Biochemist: The target is a stress-response A/B barrel domain-containing protein from Bacillota: MLKYIVLFKFRDPEECLPTVIEKLHGMLGKIPEILSMETGADIWHNGARSYDLALTCTFKNLEAIAVYDKHPAHEEAREYIYAHRVDGKTVVYEIL

The starting design is an 81-residue minibinder: GYSFRELRNMFYNILRQIRESKRASREDRREARRAEREMRKLEREMERYPNASDRKQRRLKRKVRKLIKKLVKILRKIDPI

Predicted complex (target, then binder):
């Protein structure tokens, strides 16, 4: 079982976050490889150290992430995110 | 959908991320520069014909969306999400 975590920082979070969140959660009904998903908008606002949104998912293995990566619903979300993003960070780790 | 101006802003935000990336190869940067030259041609065409027909505007927007997809392919390789 793998944990997949992405942090996003956006140029225009107040405007784009509702759409980003909608597109991300819309994937859950379309991509059965996503075993669980949570999103959370940052509430601390700790200056440059803070990102704007976290996405947390679980997957069975790296092969499931590869299926997710190429899925059309993910490609749609990715395109929108890249269009609004400043940068992002990702970690994937094994749940023991 | 998006206006031409909105698509242009999306294109340049994605281009900026590629240019600022330390992971972009020489080939990635060359492809990005080619896409930028094409984007500038589309901008000049839109400026030359400010009252362009709906069909002409849709054609230009389709070309910008293709350029966006090319840049997204680069970002996907060097900064995946």
């Amino acid at each position: 079982m793998l944990k997949y975590i992405v942090l996003f920082k956006f140029r225009d979070p107040e405007e784009c976050l509702p759409t980003v969140i909608e597109k991300l959660h819309g994937m859950l009904g379309k991509i059965p490889e996503i075993l669980s998903m949570e999103t959370g908008a940052d509430i601390w606002h700790n200056g440059a150290r803070s990102y704007d949104l976290a996405l947390t998912c679980t997957f069975k293995n790296l092969e499931a992430i590869a299926v997710y990566d190429k899925h059309p619903a993910h490609e749609e979300a990715r395109e929108y995110i890249y269009a609004h993003r400043v940068d992002g960070k990702t970690v994937v780790y094994e749940i023991l | 959908g998006y206006s031409f101006r909105e698509l242009r802003n999306m294109f340049y935000n994605i281009l900026r991320q590629i240019r600022e990336s330390k992971r972009a190869s020489r080939e990635d940067r060359r492809e990005a520069r080619r896409a930028e030259r094409e984007m500038r041609k589309l901008e000049r065409e839109m400026e030359r014909y400010p009252n362009a027909s709906d069909r002409k505007q849709r054609r230009l927007k389709r070309k910008v969306r293709k350029l966006i997809k090319k840049l997204v392919k680069i970002l996907r390789k060097i900064d995946p999400i």

What does the site look like?

Structural biologist: It centers on the target's helical residues R78, E79, Y82 and A83, followed by R85 in a loop, with strand residues V6 and F8 nearby. The binder meets it with helices 1 and 3 and its C-terminal loop. All structures and outcomes here are computed, not measured.

Biochemist: What does D79W do in that terminal loop?

Structural biologist: Binder D79 forms a salt bridge with target R85, and its backbone hydrogen-bonds to target Y82. The variant comes out far behind in the prediction, with no reliable placement on the target. Lost charge pairing and added bulk could both contribute.

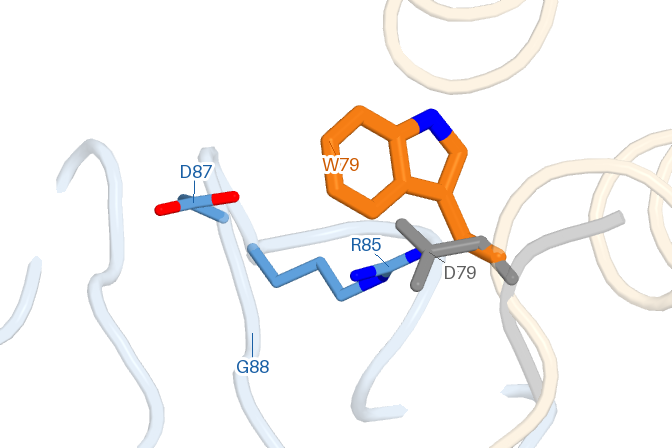
Binder mutation D79W near target R85, D87 and G88, with the old side chain gray, the new one orange and target residues blue. These views use one predicted model apiece and draw its polar contacts as dashes; the discussion ignores those that don't recur across predictions.

Biochemist: And L75S, R76E and D79L together?

Structural biologist: In helix 3, L75 rests against target Y82, while R76 pairs with target D69 and lies against target R78. D79 has its bridge to target R85. The predicted loss is large, and the binding mode is uncertain. Removing a hydrophobic contact along with salt bridges may be too much, but no mutation can be blamed alone.

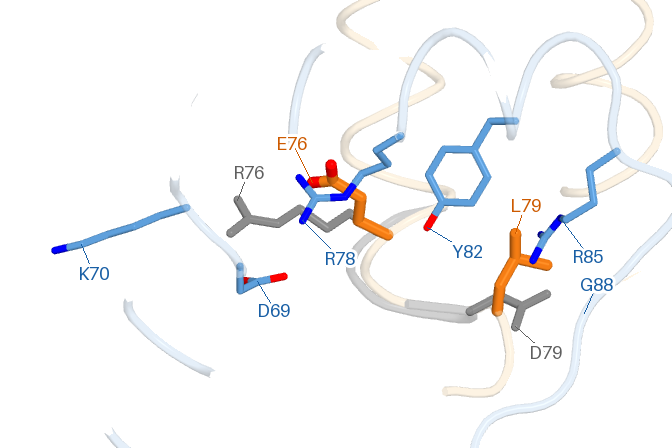
R76E and D79L laid onto the earlier design's pose, with target D69, R78, Y82 and R85.

Biochemist: What about I81F, at the binder's very end?

Structural biologist: Binder I81 touches the target's R78, I81 and Y82, and its backbone hydrogen-bonds to target H74 and R78. The prediction is essentially level. The ring reaches target F8, I81, Y82, R85 and G88, but binder N13 and R16 lose hydrogen bonds to the target backbone, which may offset the new packing.

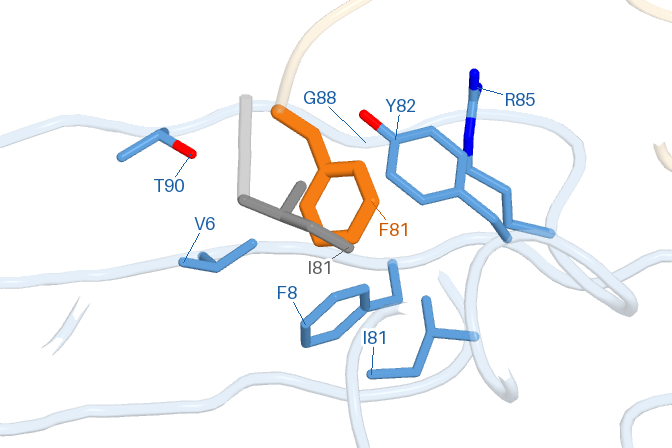
Binder I81F among target F8, I81, Y82, R85 and G88.

Biochemist: How does a small polar residue fare there, I81T?

Structural biologist: It replaces the same isoleucine against target R78, I81 and Y82, and the result is neither a predicted gain nor a loss. Threonine touches target G88 and hydrogen-bonds to target T90, perhaps an even trade. The starting design remains the template.

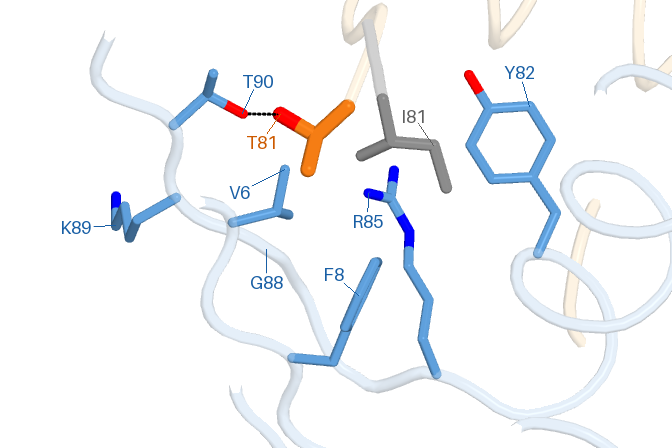
Binder I81T near target F8, Y82, G88 and T90.

Biochemist: What happens with R16V, R65H and K69N?

Structural biologist: R16, in helix 1, hydrogen-bonds to the backbone of target R85. In helix 3, K69 forms a salt bridge with target E79, while R65 has no consistent partner. This variant comes out behind in the prediction. Its placement is too uncertain to read contacts from, though shorter side chains at 16 and 69 plausibly cannot keep those polar links.

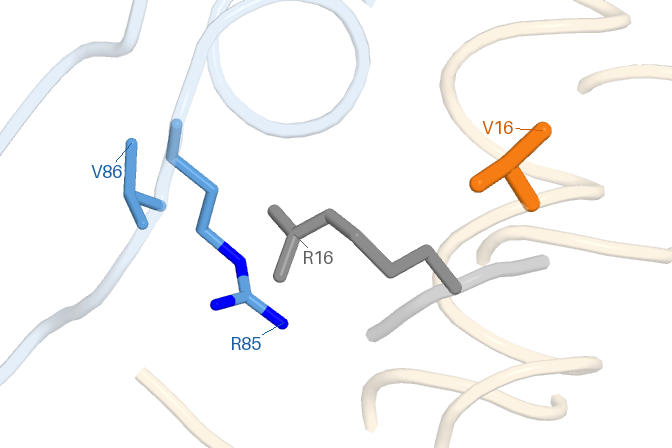
R16V beside target R85 and V86.

Biochemist: And R76S alone?

Structural biologist: Binder R76 has a salt bridge to target D69 and a hydrogen bond to its backbone, but also presses against the positively charged target R78. Serine brings a predicted gain and joins the template. It still touches that arginine, and binder Q17 adds packing against target R85. Relief of charge repulsion probably outweighs the lost bonds.

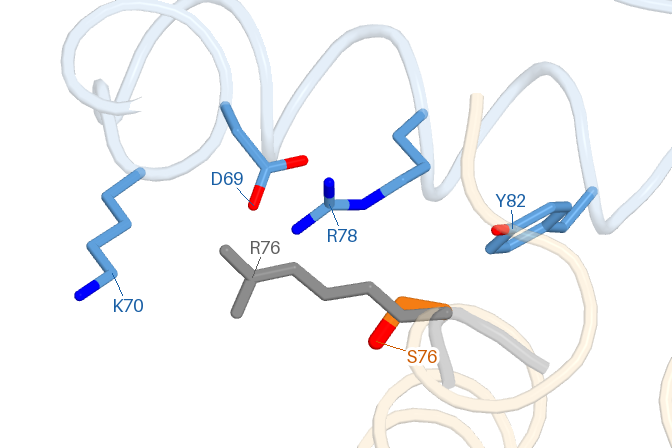
R76S with target D69, K70, R78 and Y82.

Biochemist: On that template, what does R16M do?

Structural biologist: Here R16 hydrogen-bonds to the backbone of both target R85 and V86. Methionine falls behind in the prediction and finds no lasting contact. It is long but cannot donate side-chain hydrogen bonds, which suggests that reach alone is insufficient.

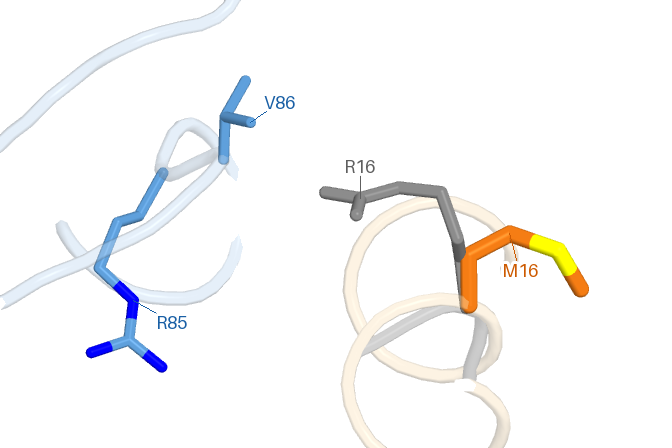
R16M beside target R85 and V86.

Biochemist: How about V72A in helix 3?

Structural biologist: V72 sits against target E79 and Y82. The prediction hardly moves, so valine stays. Alanine only grazes those residues, implying that valine's extra packing is worth little in this template.

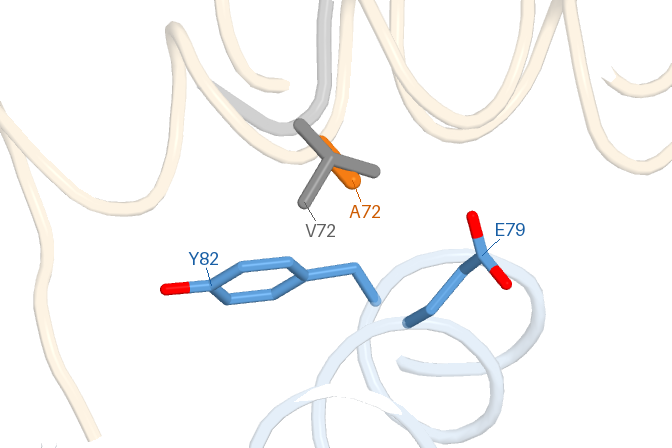
V72A facing target E79 and Y82.

Biochemist: What comes of combining Y2P, I14V and I81F?

Structural biologist: Y2, in the binder's opening loop, just brushes target Y80, and I14 in helix 1 contacts target Y82 and A83. Binder I81 now lies against target F8, R78, I81 and Y82. The combination comes out ahead in the prediction and becomes the template.

P2 has no regular contact, and V14 keeps target Y82. F81 retains the isoleucine's partners, extends to target V6 and adds a backbone hydrogen bond to target R78. Better filling of that hydrophobic patch is a plausible reason, but I81F alone is neutral in the starting design, so the credit cannot be assigned.

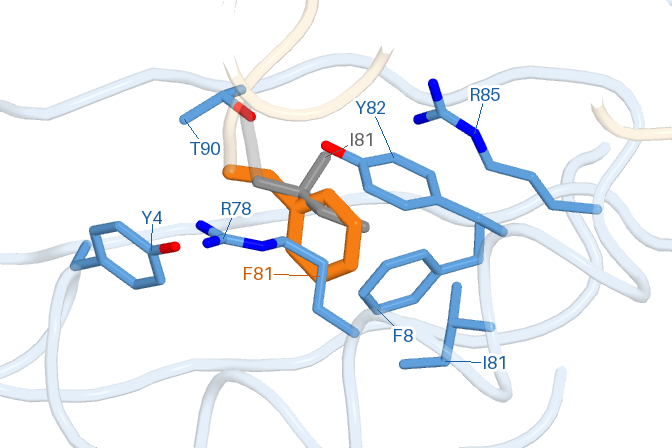
Binder I81F among target F8, R78, I81 and Y82.

Biochemist: And V14M, Q17L and K69Q?

Structural biologist: V14 touches target Y82. Its helix 1 neighbor Q17 hydrogen-bonds to the target backbone at Y82 and R85 and to the R85 side chain, and K69 pairs with target E79. The variant is about even in the prediction and is not kept. M14 spreads across target E79, Y82 and A83, L17 meets target Y82 and V86, and Q69 hydrogen-bonds to target E79. Binder R16 loses its bonds to the target backbone, so added packing seems to balance lost polar contacts.

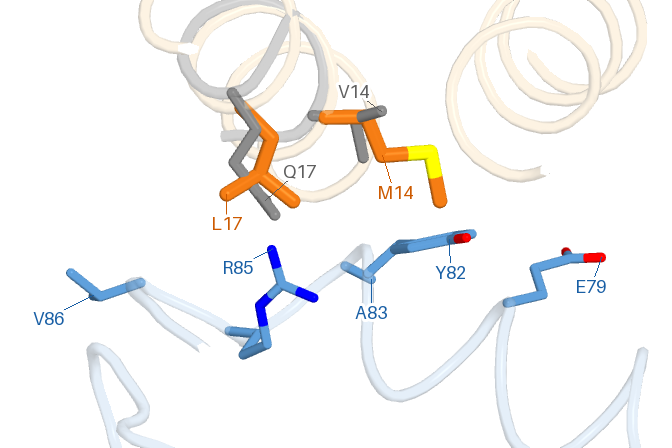
Q17L and V14M with target E79, Y82, A83, R85 and V86.

Biochemist: What if the terminal loop carries D79M?

Structural biologist: The aspartate still has its salt bridge to target R85 and its backbone bond to target Y82. Replacing it gives a large predicted loss. Methionine keeps the backbone bond and lies along that arginine, while binder R16 loses its hydrogen bonds and F81 slips off target Y82. As with tryptophan, the likely lesson is that nonpolar bulk cannot replace the negative charge.

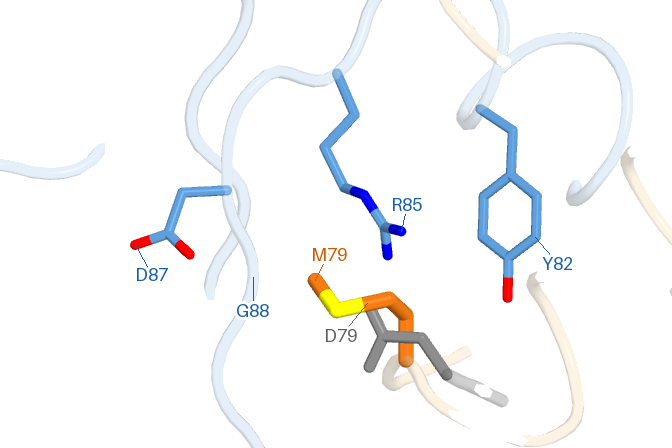
D79M near target Y82, R85, D87 and G88.

Biochemist: How does R16I compare with the template?

Structural biologist: The template's arginine bonds to the target backbone at R85 and V86. Isoleucine comes out behind in the prediction. Like methionine, it makes no sustained contact, again pointing to the value of a long hydrogen-bond donor.

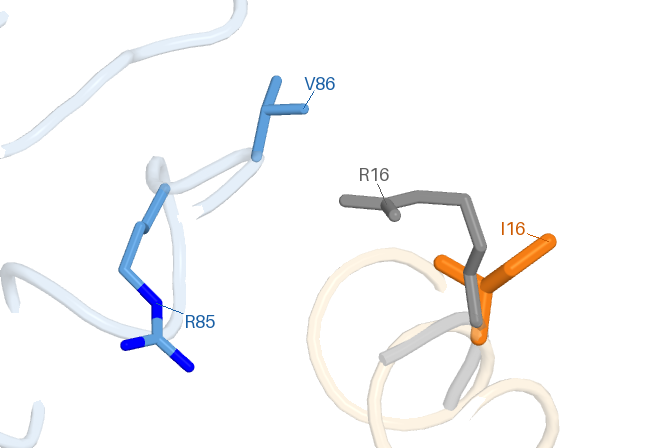
R16I beside target R85 and V86.

Biochemist: What about M10Y, N13D and V14I, all in helix 1?

Structural biologist: M10 contacts target A83, and V14 target Y82. N13 leans on target R11 and hydrogen-bonds to the target backbone at Y82, A83 and R85. The prediction puts this variant far behind, without a dependable bound arrangement. Aspartate cannot donate to backbone carbonyls as asparagine can, and tyrosine might crowd the interface, but their effects are not separated. V14I simply restores the starting residue.

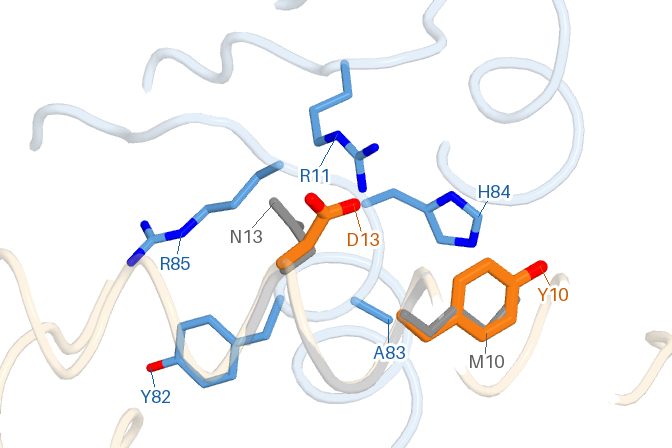
N13D and M10Y laid onto the earlier design's pose, with target R11, Y82, A83, H84 and R85.

Biochemist: And F81N at the terminus?

Structural biologist: F81 nestles among target V6, F8, R78, I81 and Y82. Asparagine produces a large predicted loss. It hydrogen-bonds to target H74 and, through its backbone, to target Y82 and T90, but the ring's packing is gone. Those bonds apparently cannot compensate here, although threonine's tie with isoleucine in the starting design shows that a polar residue is not always penalized.

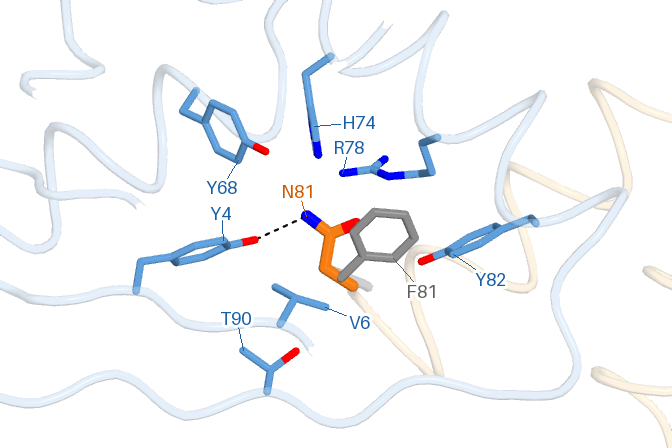
F81N near target V6, H74, R78, Y82 and T90.

Biochemist: What does S3T do at the other end?

Structural biologist: S3 sits in a loop with no persistent target contact. The prediction is about unchanged, and serine stays. Threonine finds no partner either, presumably because the position lies outside the interface.

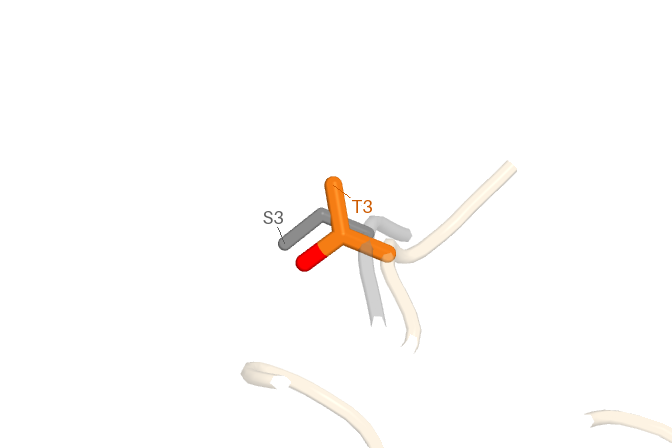
S3T, with no target residue close enough to draw.

Biochemist: And L75E in helix 3?

Structural biologist: L75 lies against target Y82. Glutamate lands far behind in the prediction, and no trustworthy complex emerges. A charged group probably makes a poor substitute for leucine against an aromatic ring, which also fits the loss for the variant containing L75S.

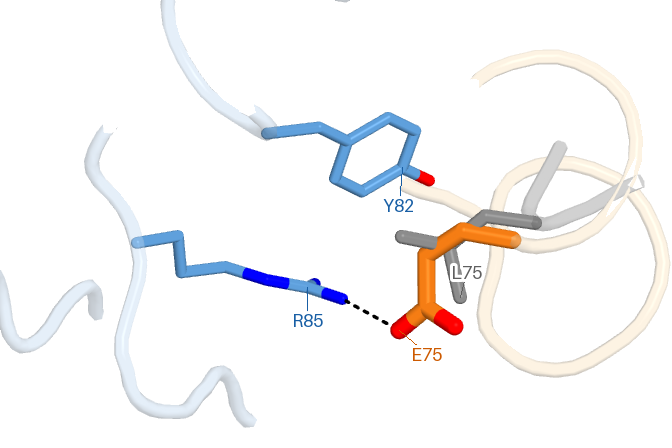
L75E with target Y82 and R85.

Biochemist: What does V72A do on the current template?

Structural biologist: V72 again contacts target E79 and Y82. This time alanine gives a predicted gain and is carried forward. It keeps touching target E79, and binder K69 now packs against that glutamate as well as pairing with it. The smaller side chain may let helix 3 settle differently, though the contacts do not fully explain why the same mutation is neutral earlier.

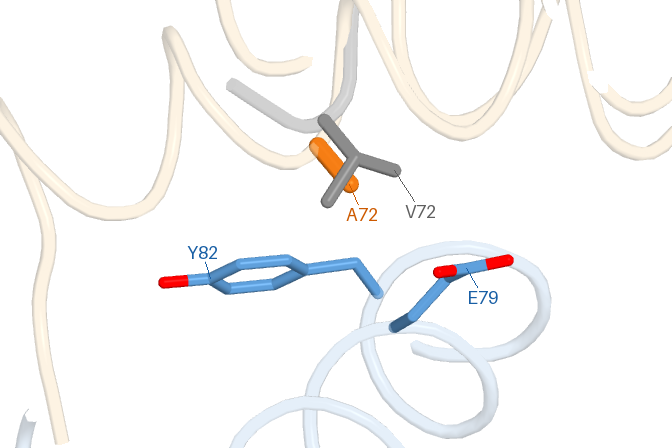
V72A beside target E79 and Y82.

Biochemist: Which design is best overall?

Structural biologist: The one carrying Y2P, I14V, V72A, R76S and I81F. It comes out far ahead of the start in the prediction, with a confidently modelled interface. Its sequence is: GPSFRELRNMFYNVLRQIRESKRASREDRREARRAEREMRKLEREMERYPNASDRKQRRLKRKVRKLIKKLAKILSKIDPF

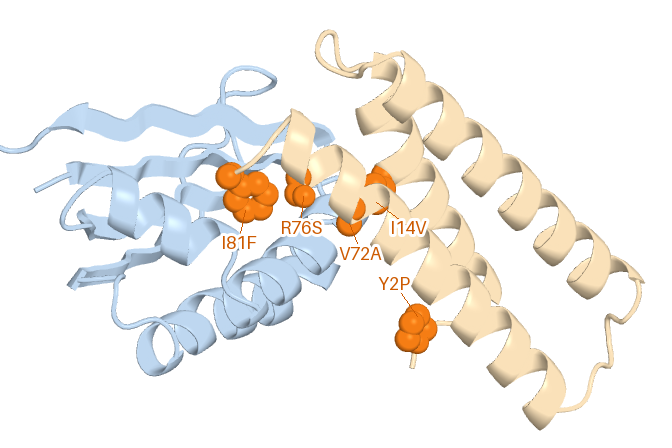
The whole final complex, with the target pale blue, the binder pale orange and side chains that differ from the start as orange spheres.

Biochemist: So what does this target want from a binder?

Structural biologist: The predictions favor hydrophobic contact around target Y82 and A83, supplied by binder M10, V14 and L75, and a negative charge at binder 79 to pair with target R85. On helix 1, they favor hydrogen-bond donors facing the target backbone between Y82 and V86. The case is clearest for binder R16, since N13 is changed only in combination and Q17 can be exchanged alongside other mutations at little cost.

In the later templates, they favor phenylalanine at binder 81, reaching target V6 and F8. Small residues suit binder 76 and, depending on context, 72, with binder K69 nearby pairing with target E79. They argue against arginine at binder 76 beside target R78, nonpolar replacements at binder 16 or 79, glutamate at 75, and trading the terminal ring for asparagine.